# A nanobody against dihydroneopterin aldolase

An arginine stands on a helix of our target, offering a positive charge, several hydrogen-bond donors and a long stem to pack against. The target is dihydroneopterin aldolase from an unclassified member of the Nitrosomonadales, and our binder is a nanobody. Every structure and binding outcome here comes from computation, not from experiment.

Target sequence: MSNYIFLHGLQIKTKIGVPDFEREHYQNLHIDIDIELKKHSPFDSDDIDETLDYAQIEKIIVTIGDNHSYKLLESLGEEIVSTIKRQFAIKAIELKIAKNKILPSTDFVGVILKR

Starting nanobody: DVQLQESGGGSVQAGGSLTLSCTASGLIVSRHQMGWYRQAPGKERELIATITSYGLAFYKDSVQGRFIITRDNTGDNTKSTVTLQMNRLKPEDTAVYYCNTLDTRTQEETWGQGTRVTVSS

Co-folded model of the target and the binder:
Amino acid sequence: MSNYIFLHGLQIKTKIGVPDFEREHYQNLHIDIDIELKKHSPFDSDDIDETLDYAQIEKIIVTIGDNHSYKLLESLGEEIVSTIKRQFAIKAIELKIAKNKILPSTDFVGVILKR
Amino acid sequence: DVQLQESGGGSVQAGGSLTLSCTASGLIVSRHQMGWYRQAPGKERELIATITSYGLAFYKDSVQGRFIITRDNTGDNTKSTVTLQMNRLKPEDTAVYYCNTLDTRTQEETWGQGTRVTVSS
Repeated sequence: MSNYIFLHGLQIKTKIGVPDFEREHYQNLHIDIDIELKKHSPFDSDDIDETLDYAQIEKIIVTIGDNHSYKLLESLGEEIVSTIKRQFAIKAIELKIAKNKILPSTDFVGVILKR
Repeated sequence: DVQLQESGGGSVQAGGSLTLSCTASGLIVSRHQMGWYRQAPGKERELIATITSYGLAFYKDSVQGRFIITRDNTGDNTKSTVTLQMNRLKPEDTAVYYCNTLDTRTQEETWGQGTRVTVSS
């Protein structure tokens, strides 16, 4: 049995895209991340120091978004996942990165990374 | 294959400074994160600092504000040098320090042989 921590609906502003003009201005990206814990839930110990702090996860994602130079959503996603997995003891991550209103009949388009 | 060469370890009095250096070759620079781990006697190896291919650094709380990691990707897309400036050293910083690379696409890691840092009280 596995417990998860998640952040859903995280919005970041970043410069991303293959054509140069897409990177001239900040774009909003919508991020959902689900993290499968390696260790028992904090509910067993009630100790914040022994659990994953989702505020730290948010800070990492925002900071990477502010500083990266990637063109592809996939490359940004690989950096986010790799950084989080190095910093914390986690079993698995599912990361969704989406752009809003890119297609007339679709609310979101993007990528899902499972690692 | 990724190759790592570490240097700069040694002995210093508490409050002093040391600079560690790690030269990496055989990278895909835009894909490789680099970092420093340390292992004190009787302790598990711990991550202390990482740096992305574009220079963004993350630190463990115990070294935040005292250690500075920097990265120089001068040359072609296969080589990097990472420096760890360690200031206001404490006896608790005594450890073997290891340089590390991570290929963010494959998750393959490469480790240096380690360099010893001793901080006297």

Numbering runs sequentially along each chain, without an antibody scheme. The arginine is target R86, and the site extends across helical residues to the target's N67–Y70 loop. Mutations are always in the nanobody, and each mutant is compared with the reference, the best design so far.

## 1. Positions 30, 33, 54 and 102

Problem: We try S30→V, Q33→R, Y54→W and L102→G. S30 grazes target Y70, Q33 hydrogen-bonds to target E79, T83 and R86, Y54 lies against the target loop, and L102 against target S82 and R86. Does predicted binding improve?

Solution: No, it regresses sharply, with no reliable pose. Arginine near target R86 may be repelled, but four mutations share the blame.

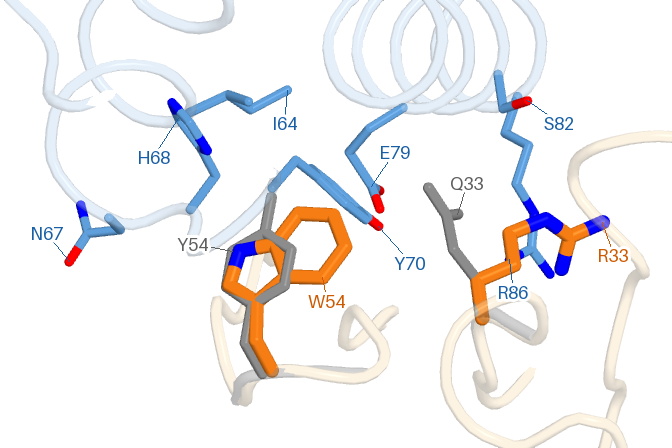
Y54→W and Q33→R on the earlier pose near target Y70, E79 and R86, with old side chains gray, new ones orange and target residues blue. The close-ups each come from a single predicted structure, whose polar contacts are dashed; the text goes by what most predictions agree on, which may be fewer bonds.

## 2. Position 50

Problem: T50, in CDR2, rests against target R86. Does T50→K bind more tightly?

Solution: No, far less tightly in the prediction, and no convincing complex forms. A long, positive lysine probably suits the arginine's surroundings poorly.

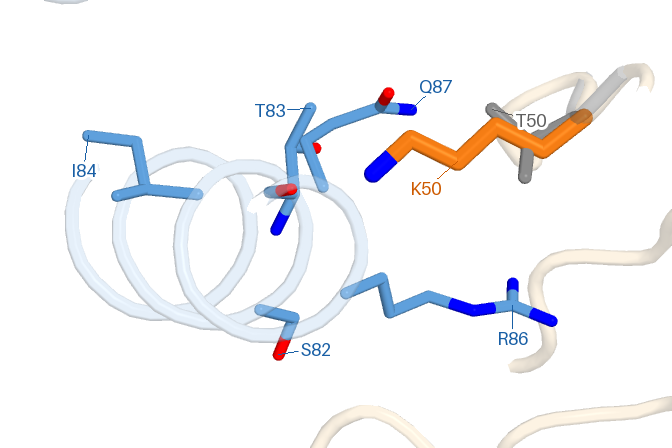
T50→K on the earlier pose, near target T83, R86 and Q87.

## 3. Position 54

Problem: Y54 packs against target N67, H68, Y70 and E79. Is Y54→D a good idea?

Solution: Neither good nor bad: predicted binding holds steady. Aspartate keeps target H68 and hydrogen-bonds to target S69, perhaps offsetting the lost ring.

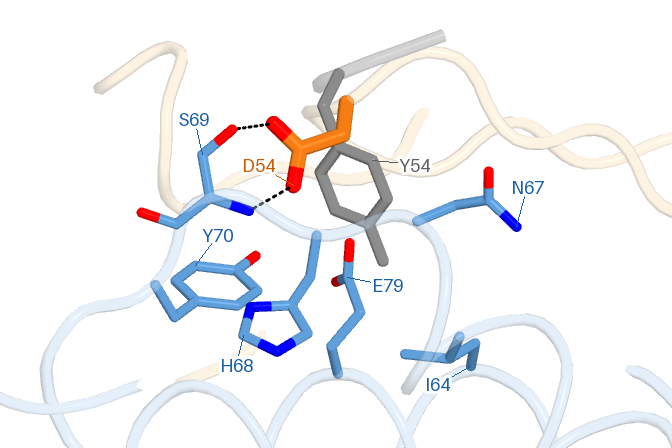
Y54→D beside target H68, S69 and Y70.

## 4. Positions 50, 53, 58 and 109

Problem: Consider T50→V, S53→R, F58→N and E109→S. T50 meets target R86, S53 brushes target Y70, F58 covers target I60, I64 and T83, and E109 has no steady partner. Is this an improvement?

Solution: No, a large predicted regression, without a trustworthy pose. Taking the ring off two isoleucines is one plausible cause.

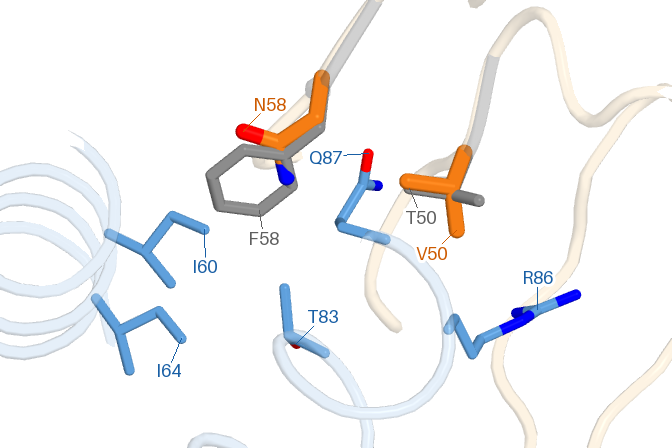
F58→N and T50→V on the earlier pose, near target I60, I64 and R86.

## 5. Positions 54 and 56

Problem: We pair Y54→H with L56→P. Y54 lies along the target loop, and L56 touches target T63, I64 and N67. Is binding tighter?

Solution: Yes, it is predicted to be tighter, and this becomes the reference. H54 packs against target H68, S69 and Y70 and hydrogen-bonds to S69's side chain and backbone, while P56 keeps target T63 and N67. Histidine may usefully combine a ring with polar bonding, though proline could contribute too.

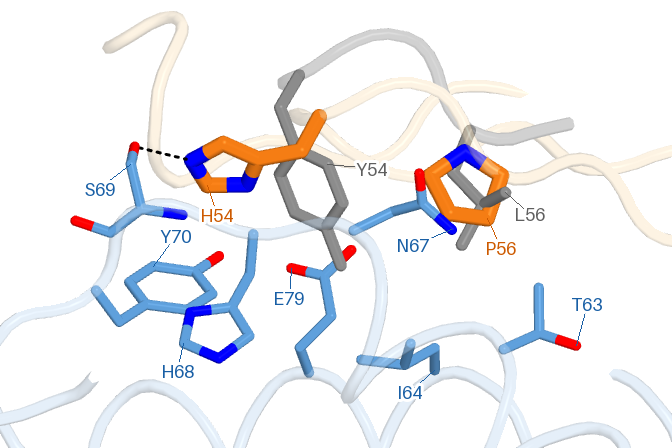
Y54→H and L56→P beside target T63, N67, H68 and S69.

## 6. Position 56

Problem: P56 sits against target T63 and N67. Is P56→N a good or bad idea?

Solution: A good one: predicted affinity rises, and we carry it forward. Asparagine keeps both contacts and hydrogen-bonds to target N67's side chain and backbone, while the binder's H54 backbone also reaches N67. The amide likely supplies bonding that proline cannot.

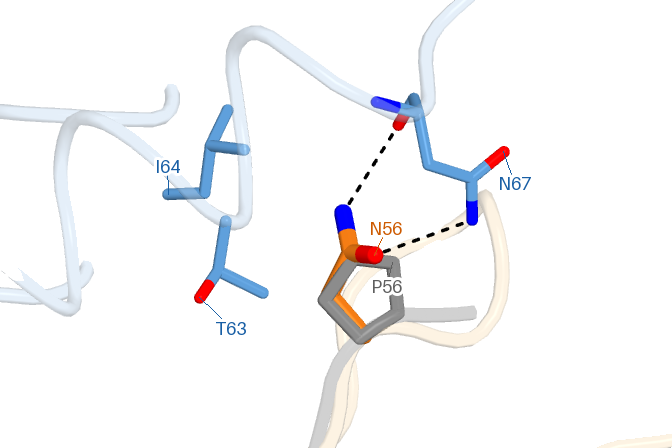
P56→N beside target T63, I64 and N67.

## 7. Positions 56 and 58

Problem: N56 bonds to target N67, and F58 covers target I60, T63, I64 and T83. Do N56→F and F58→R improve matters?

Solution: No, predicted binding falls steeply and the pose is uncertain. Removing an amide and putting charge on a greasy patch could both hurt.

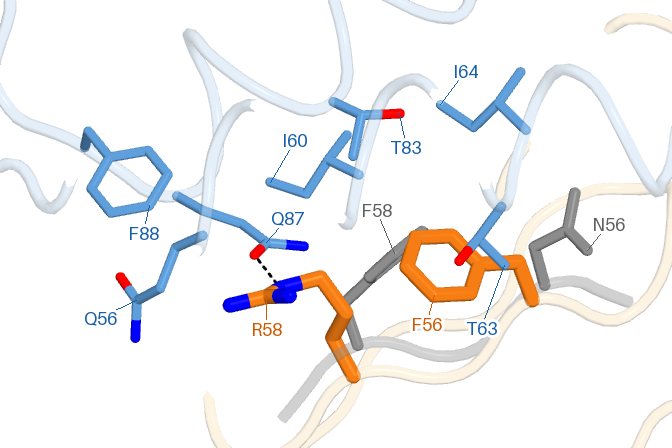
F58→R and N56→F near target I60, T63, I64 and T83.

## 8. Positions 34 and 100

Problem: M34 only skims target R86, while N100 hydrogen-bonds to it. Do M34→K and N100→F tighten binding?

Solution: No, modelled binding is much weaker. F100 packs against target R86 and binder E109 gains a salt bridge to it, but binder Q33 and N100 lose their bonds there. Position 34 usually faces a nanobody's core, so lysine may also disturb the fold.

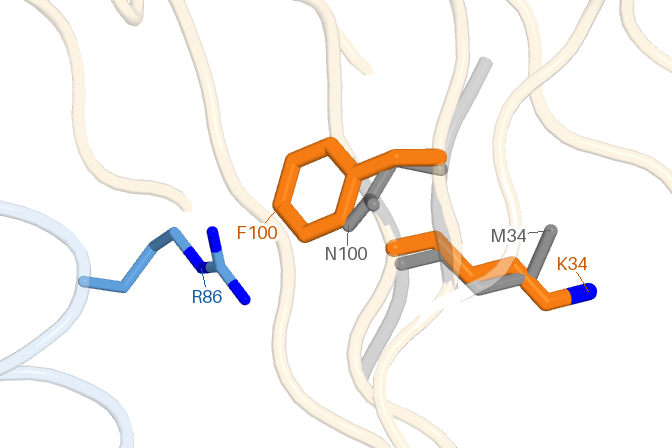
N100→F and M34→K with target R86.

## 9. Positions 35, 50, 58 and 102

Problem: Take G35→F, T50→L, F58→P and L102→R. G35 grazes target R86, T50 and L102 pack against it, T50 also bonds to target Q87, and F58 covers the isoleucine patch. Good idea or bad?

Solution: Bad: predicted binding drops heavily, leaving no credible pose. Crowding around target R86 or losing the ring could each explain it.

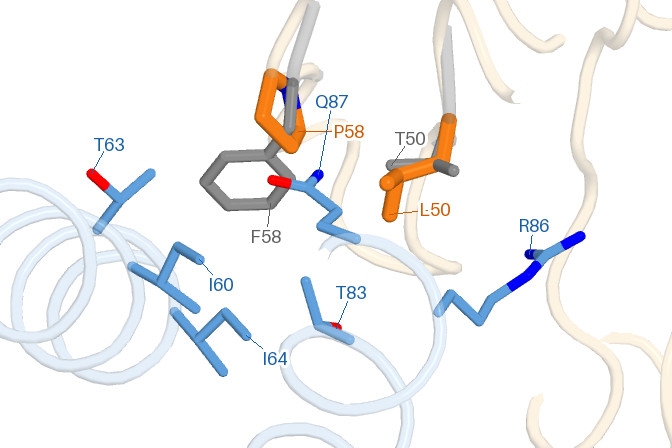
F58→P and T50→L on the earlier pose, near target I60, I64 and R86.

## 10. Position 109

Problem: E109, in CDR3, has no lasting target contact. Is E109→Q an improvement?

Solution: No, predicted binding is neither better nor worse. Glutamine also finds no partner, so this charge seems dispensable.

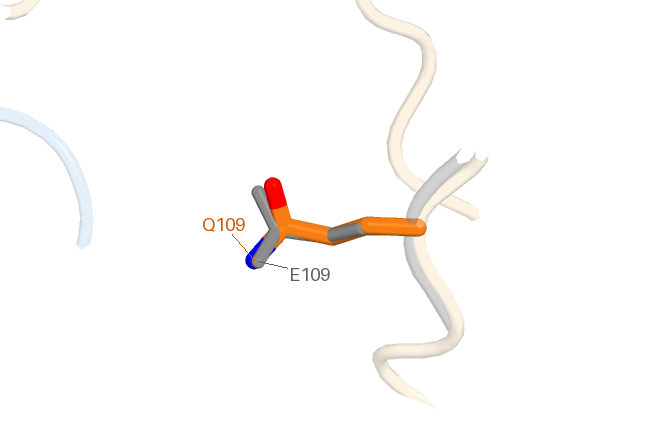
E109→Q, with no target residue close enough to draw.

## 11. Position 30

Problem: S30, in CDR1, now bonds through its backbone to target Y70. Does S30→T bind more tightly?

Solution: No, about as tightly in the model. The backbone bond persists, presumably indifferent to an added methyl group.

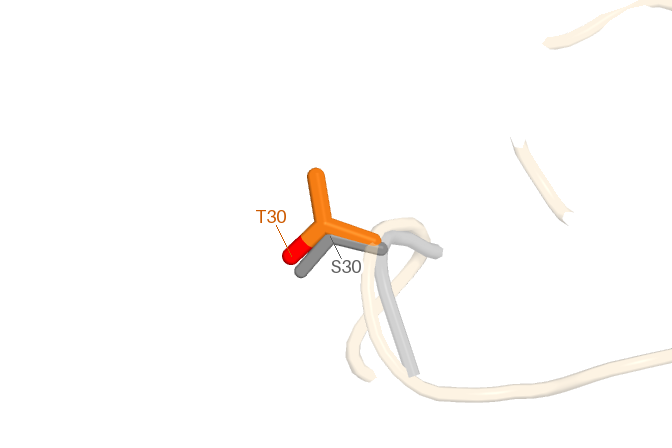
S30→T, with no target residue close enough to draw.

## 12. Positions 30, 32, 33 and 56

Problem: We combine S30→T, H32→Y, Q33→L and N56→A. S30 bonds to target Y70, H32 has no steady partner, Q33 bonds to target E79, T83 and R86, and N56 to target N67. Good idea or bad?

Solution: Neither, really: computed binding holds. L33 packs against target S82 and T83, and binder T50 gains a bond to R86, while A56 loses the N67 bonds. Gains and losses may cancel.

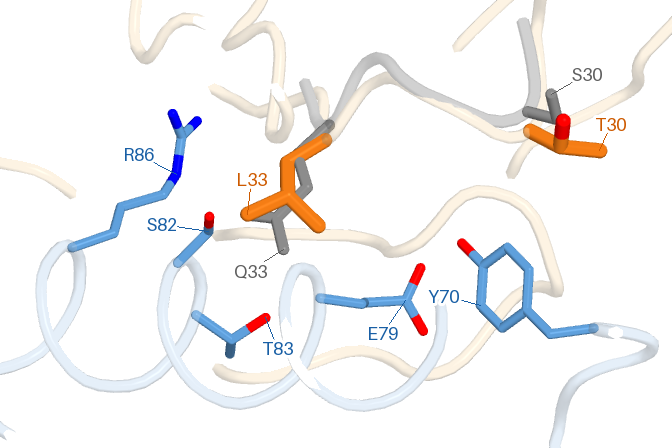
Q33→L and S30→T near target Y70, S82, T83 and R86.

## 13. Positions 30, 33, 103 and 104

Problem: Now S30→T and Q33→L, replacing the same contacts, come with D103→H and T104→L. D103 has no steady partner, and T104 touches target E78 and S82. Does binding improve?

Solution: Yes, the prediction improves, and all four enter the reference. L33 again meets target S82 and T83, L104 packs against target E79 and bonds through its backbone to S82, and H103 finds no partner. The leucines may cover the helix better, but neither is tested alone.

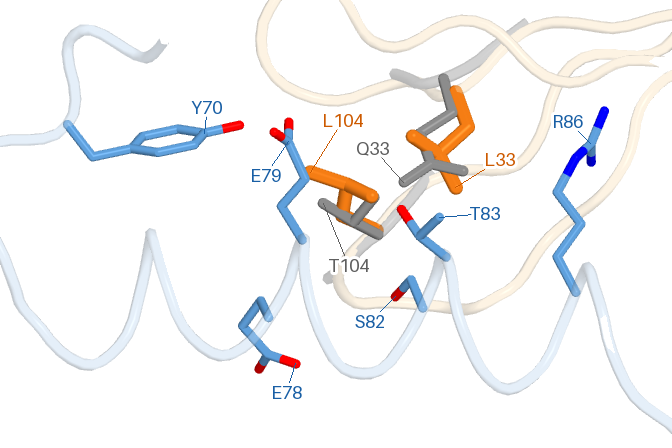
Q33→L and T104→L beside target E79, S82 and T83.

## 14. Position 58

Problem: F58 spans target I60, T63, I64, T83 and Q87. Does F58→H bind more tightly?

Solution: No, predicted binding is far weaker, with no dependable pose. This lone mutation suggests that a smaller, polar ring cannot replace phenylalanine on the hydrophobic patch.

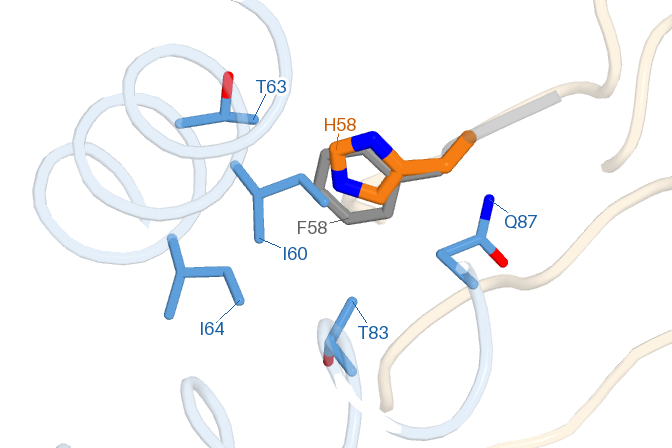
F58→H on the earlier pose, near target I60, I64 and T83.

## 15. Positions 30, 50, 52 and 109

Problem: Consider T30→L, T50→V, T52→Y and E109→D. T30 bonds to target Y70, T50 to target R86 and Q87, T52 touches target E79, and E109 brushes R86. Good idea or bad?

Solution: Bad: expected binding plunges, and no pose is convincing. Tyrosine may be too large at 52, though the cause is unresolved.

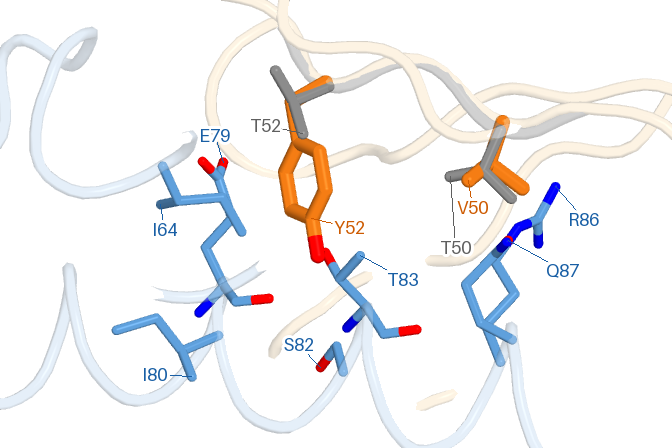
T52→Y and T50→V on the earlier pose, near target E79, R86 and Q87.

## 16. Positions 33, 35, 52 and 59

Problem: We try L33→Y, G35→I, T52→G and Y59→T. L33 meets target S82 and T83, T52 meets target E79, and G35 and Y59 skim target R86 and Q87 respectively. Is this an improvement?

Solution: No, a severe predicted regression, with no reliable placement. Added bulk at 33 and 35 might push the helix away.

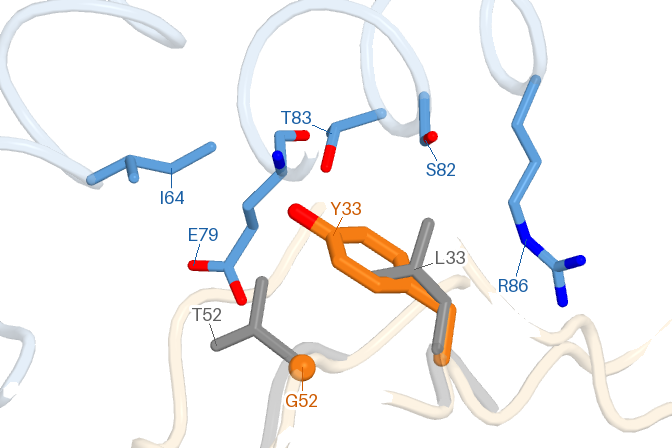
L33→Y and T52→G on the earlier pose, near target E79, S82 and T83.

## 17. Positions 34, 50, 58 and 104

Problem: Take M34→W, T50→E, F58→W and L104→Y. M34 grazes target R86, T50 bonds to target R86 and Q87, F58 covers the isoleucine patch, and L104 meets target E79 and S82. Is binding tighter?

Solution: No, it is predicted to be much weaker. E50 forms a salt bridge with target R86 and Y104 bonds to target E79, but W58 misses target I64 and binder T30 releases target Y70. These contacts hardly explain so large a drop.

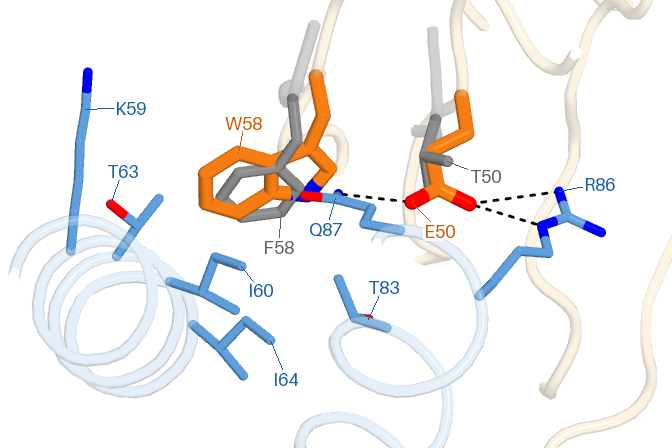
F58→W and T50→E near target I60, I64, R86 and Q87.

## 18. Positions 33 and 54

Problem: L33 packs against target S82 and T83, and H54 lies along the target loop, bonding to S69. Are L33→Q and H54→G a good idea?

Solution: No, predicted binding drops. Q33 regains its hydrogen bonds, but G54 keeps only a backbone bond to target N67, and binder T50 loses target R86. The missing histidine plausibly matters, though the reversion may too.

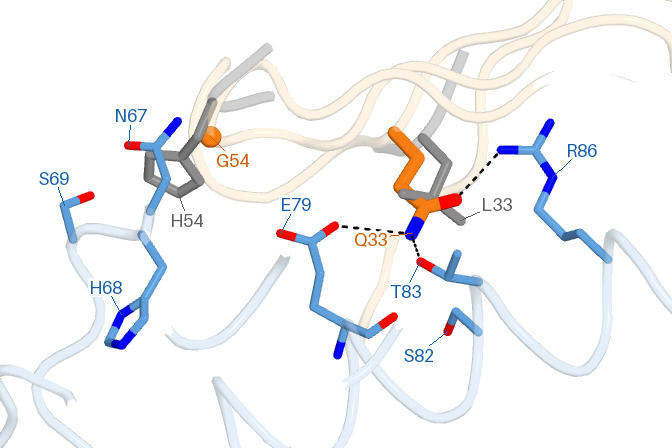
H54→G and L33→Q near target N67, S69, E79 and R86.

## 19. Positions 50 and 102

Problem: T50 bonds to target R86 and Q87, while L102 only brushes target S82 and R86. Do T50→I and L102→A improve binding?

Solution: No, the prediction is neither better nor worse. I50 packs against target T83 and Q87, A102 meets R86, and binder Y37 gains a bond to R86. New contacts apparently make up for threonine's hydrogen bonds.

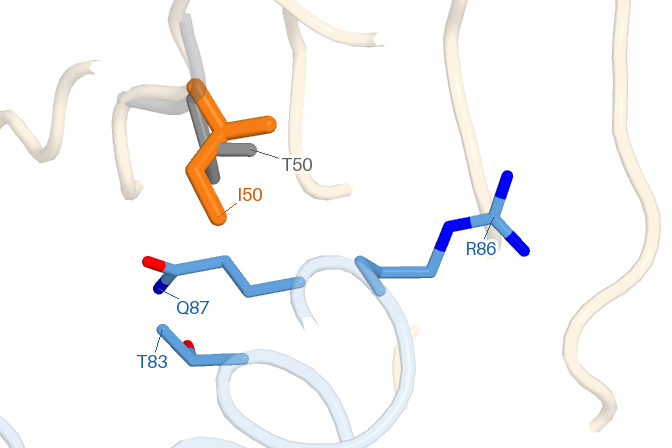
T50→I beside target T83, R86 and Q87.

## What this target wants

The best design is mutant 13, carrying S30→T, Q33→L, Y54→H, L56→N, D103→H and T104→L. Its predicted binding is far better than the start's, with moderate confidence in the interface.

Final nanobody: DVQLQESGGGSVQAGGSLTLSCTASGLIVTRHLMGWYRQAPGKERELIATITSHGNAFYKDSVQGRFIITRDNTGDNTKSTVTLQMNRLKPEDTAVYYCNTLHLRTQEETWGQGTRVTVSS

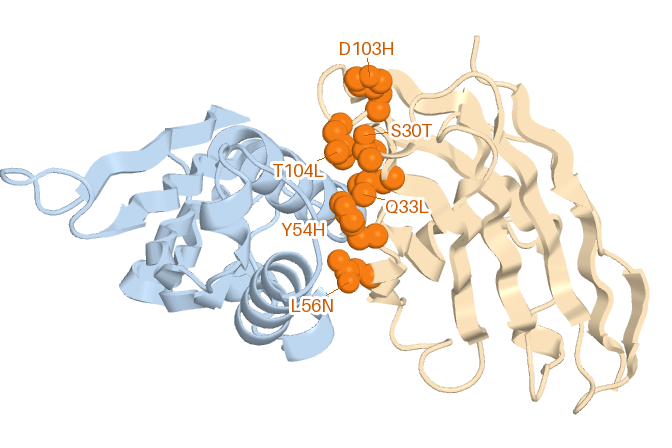
The final complex, with the target pale blue, the binder pale orange and side chains that differ from the start as orange spheres.

The predictions favor phenylalanine at binder position 58, over target I60 and I64. Along the target loop, they favor polar side chains: histidine at 54 for S69 and asparagine at 56 for N67. Leucines at binder 33 and 104 suit the helix around target E79, S82 and T83, although their support comes from combined mutations.

Around target R86, the predictions favor compact, neutral partners such as binder T50 and N100, with isoleucine tolerated at 50 alongside A102. They argue against lysine at 50 and histidine at 58 and, less directly, against added bulk at 34, 35 and 52. Even a new salt bridge to R86 is no guarantee of better predicted binding.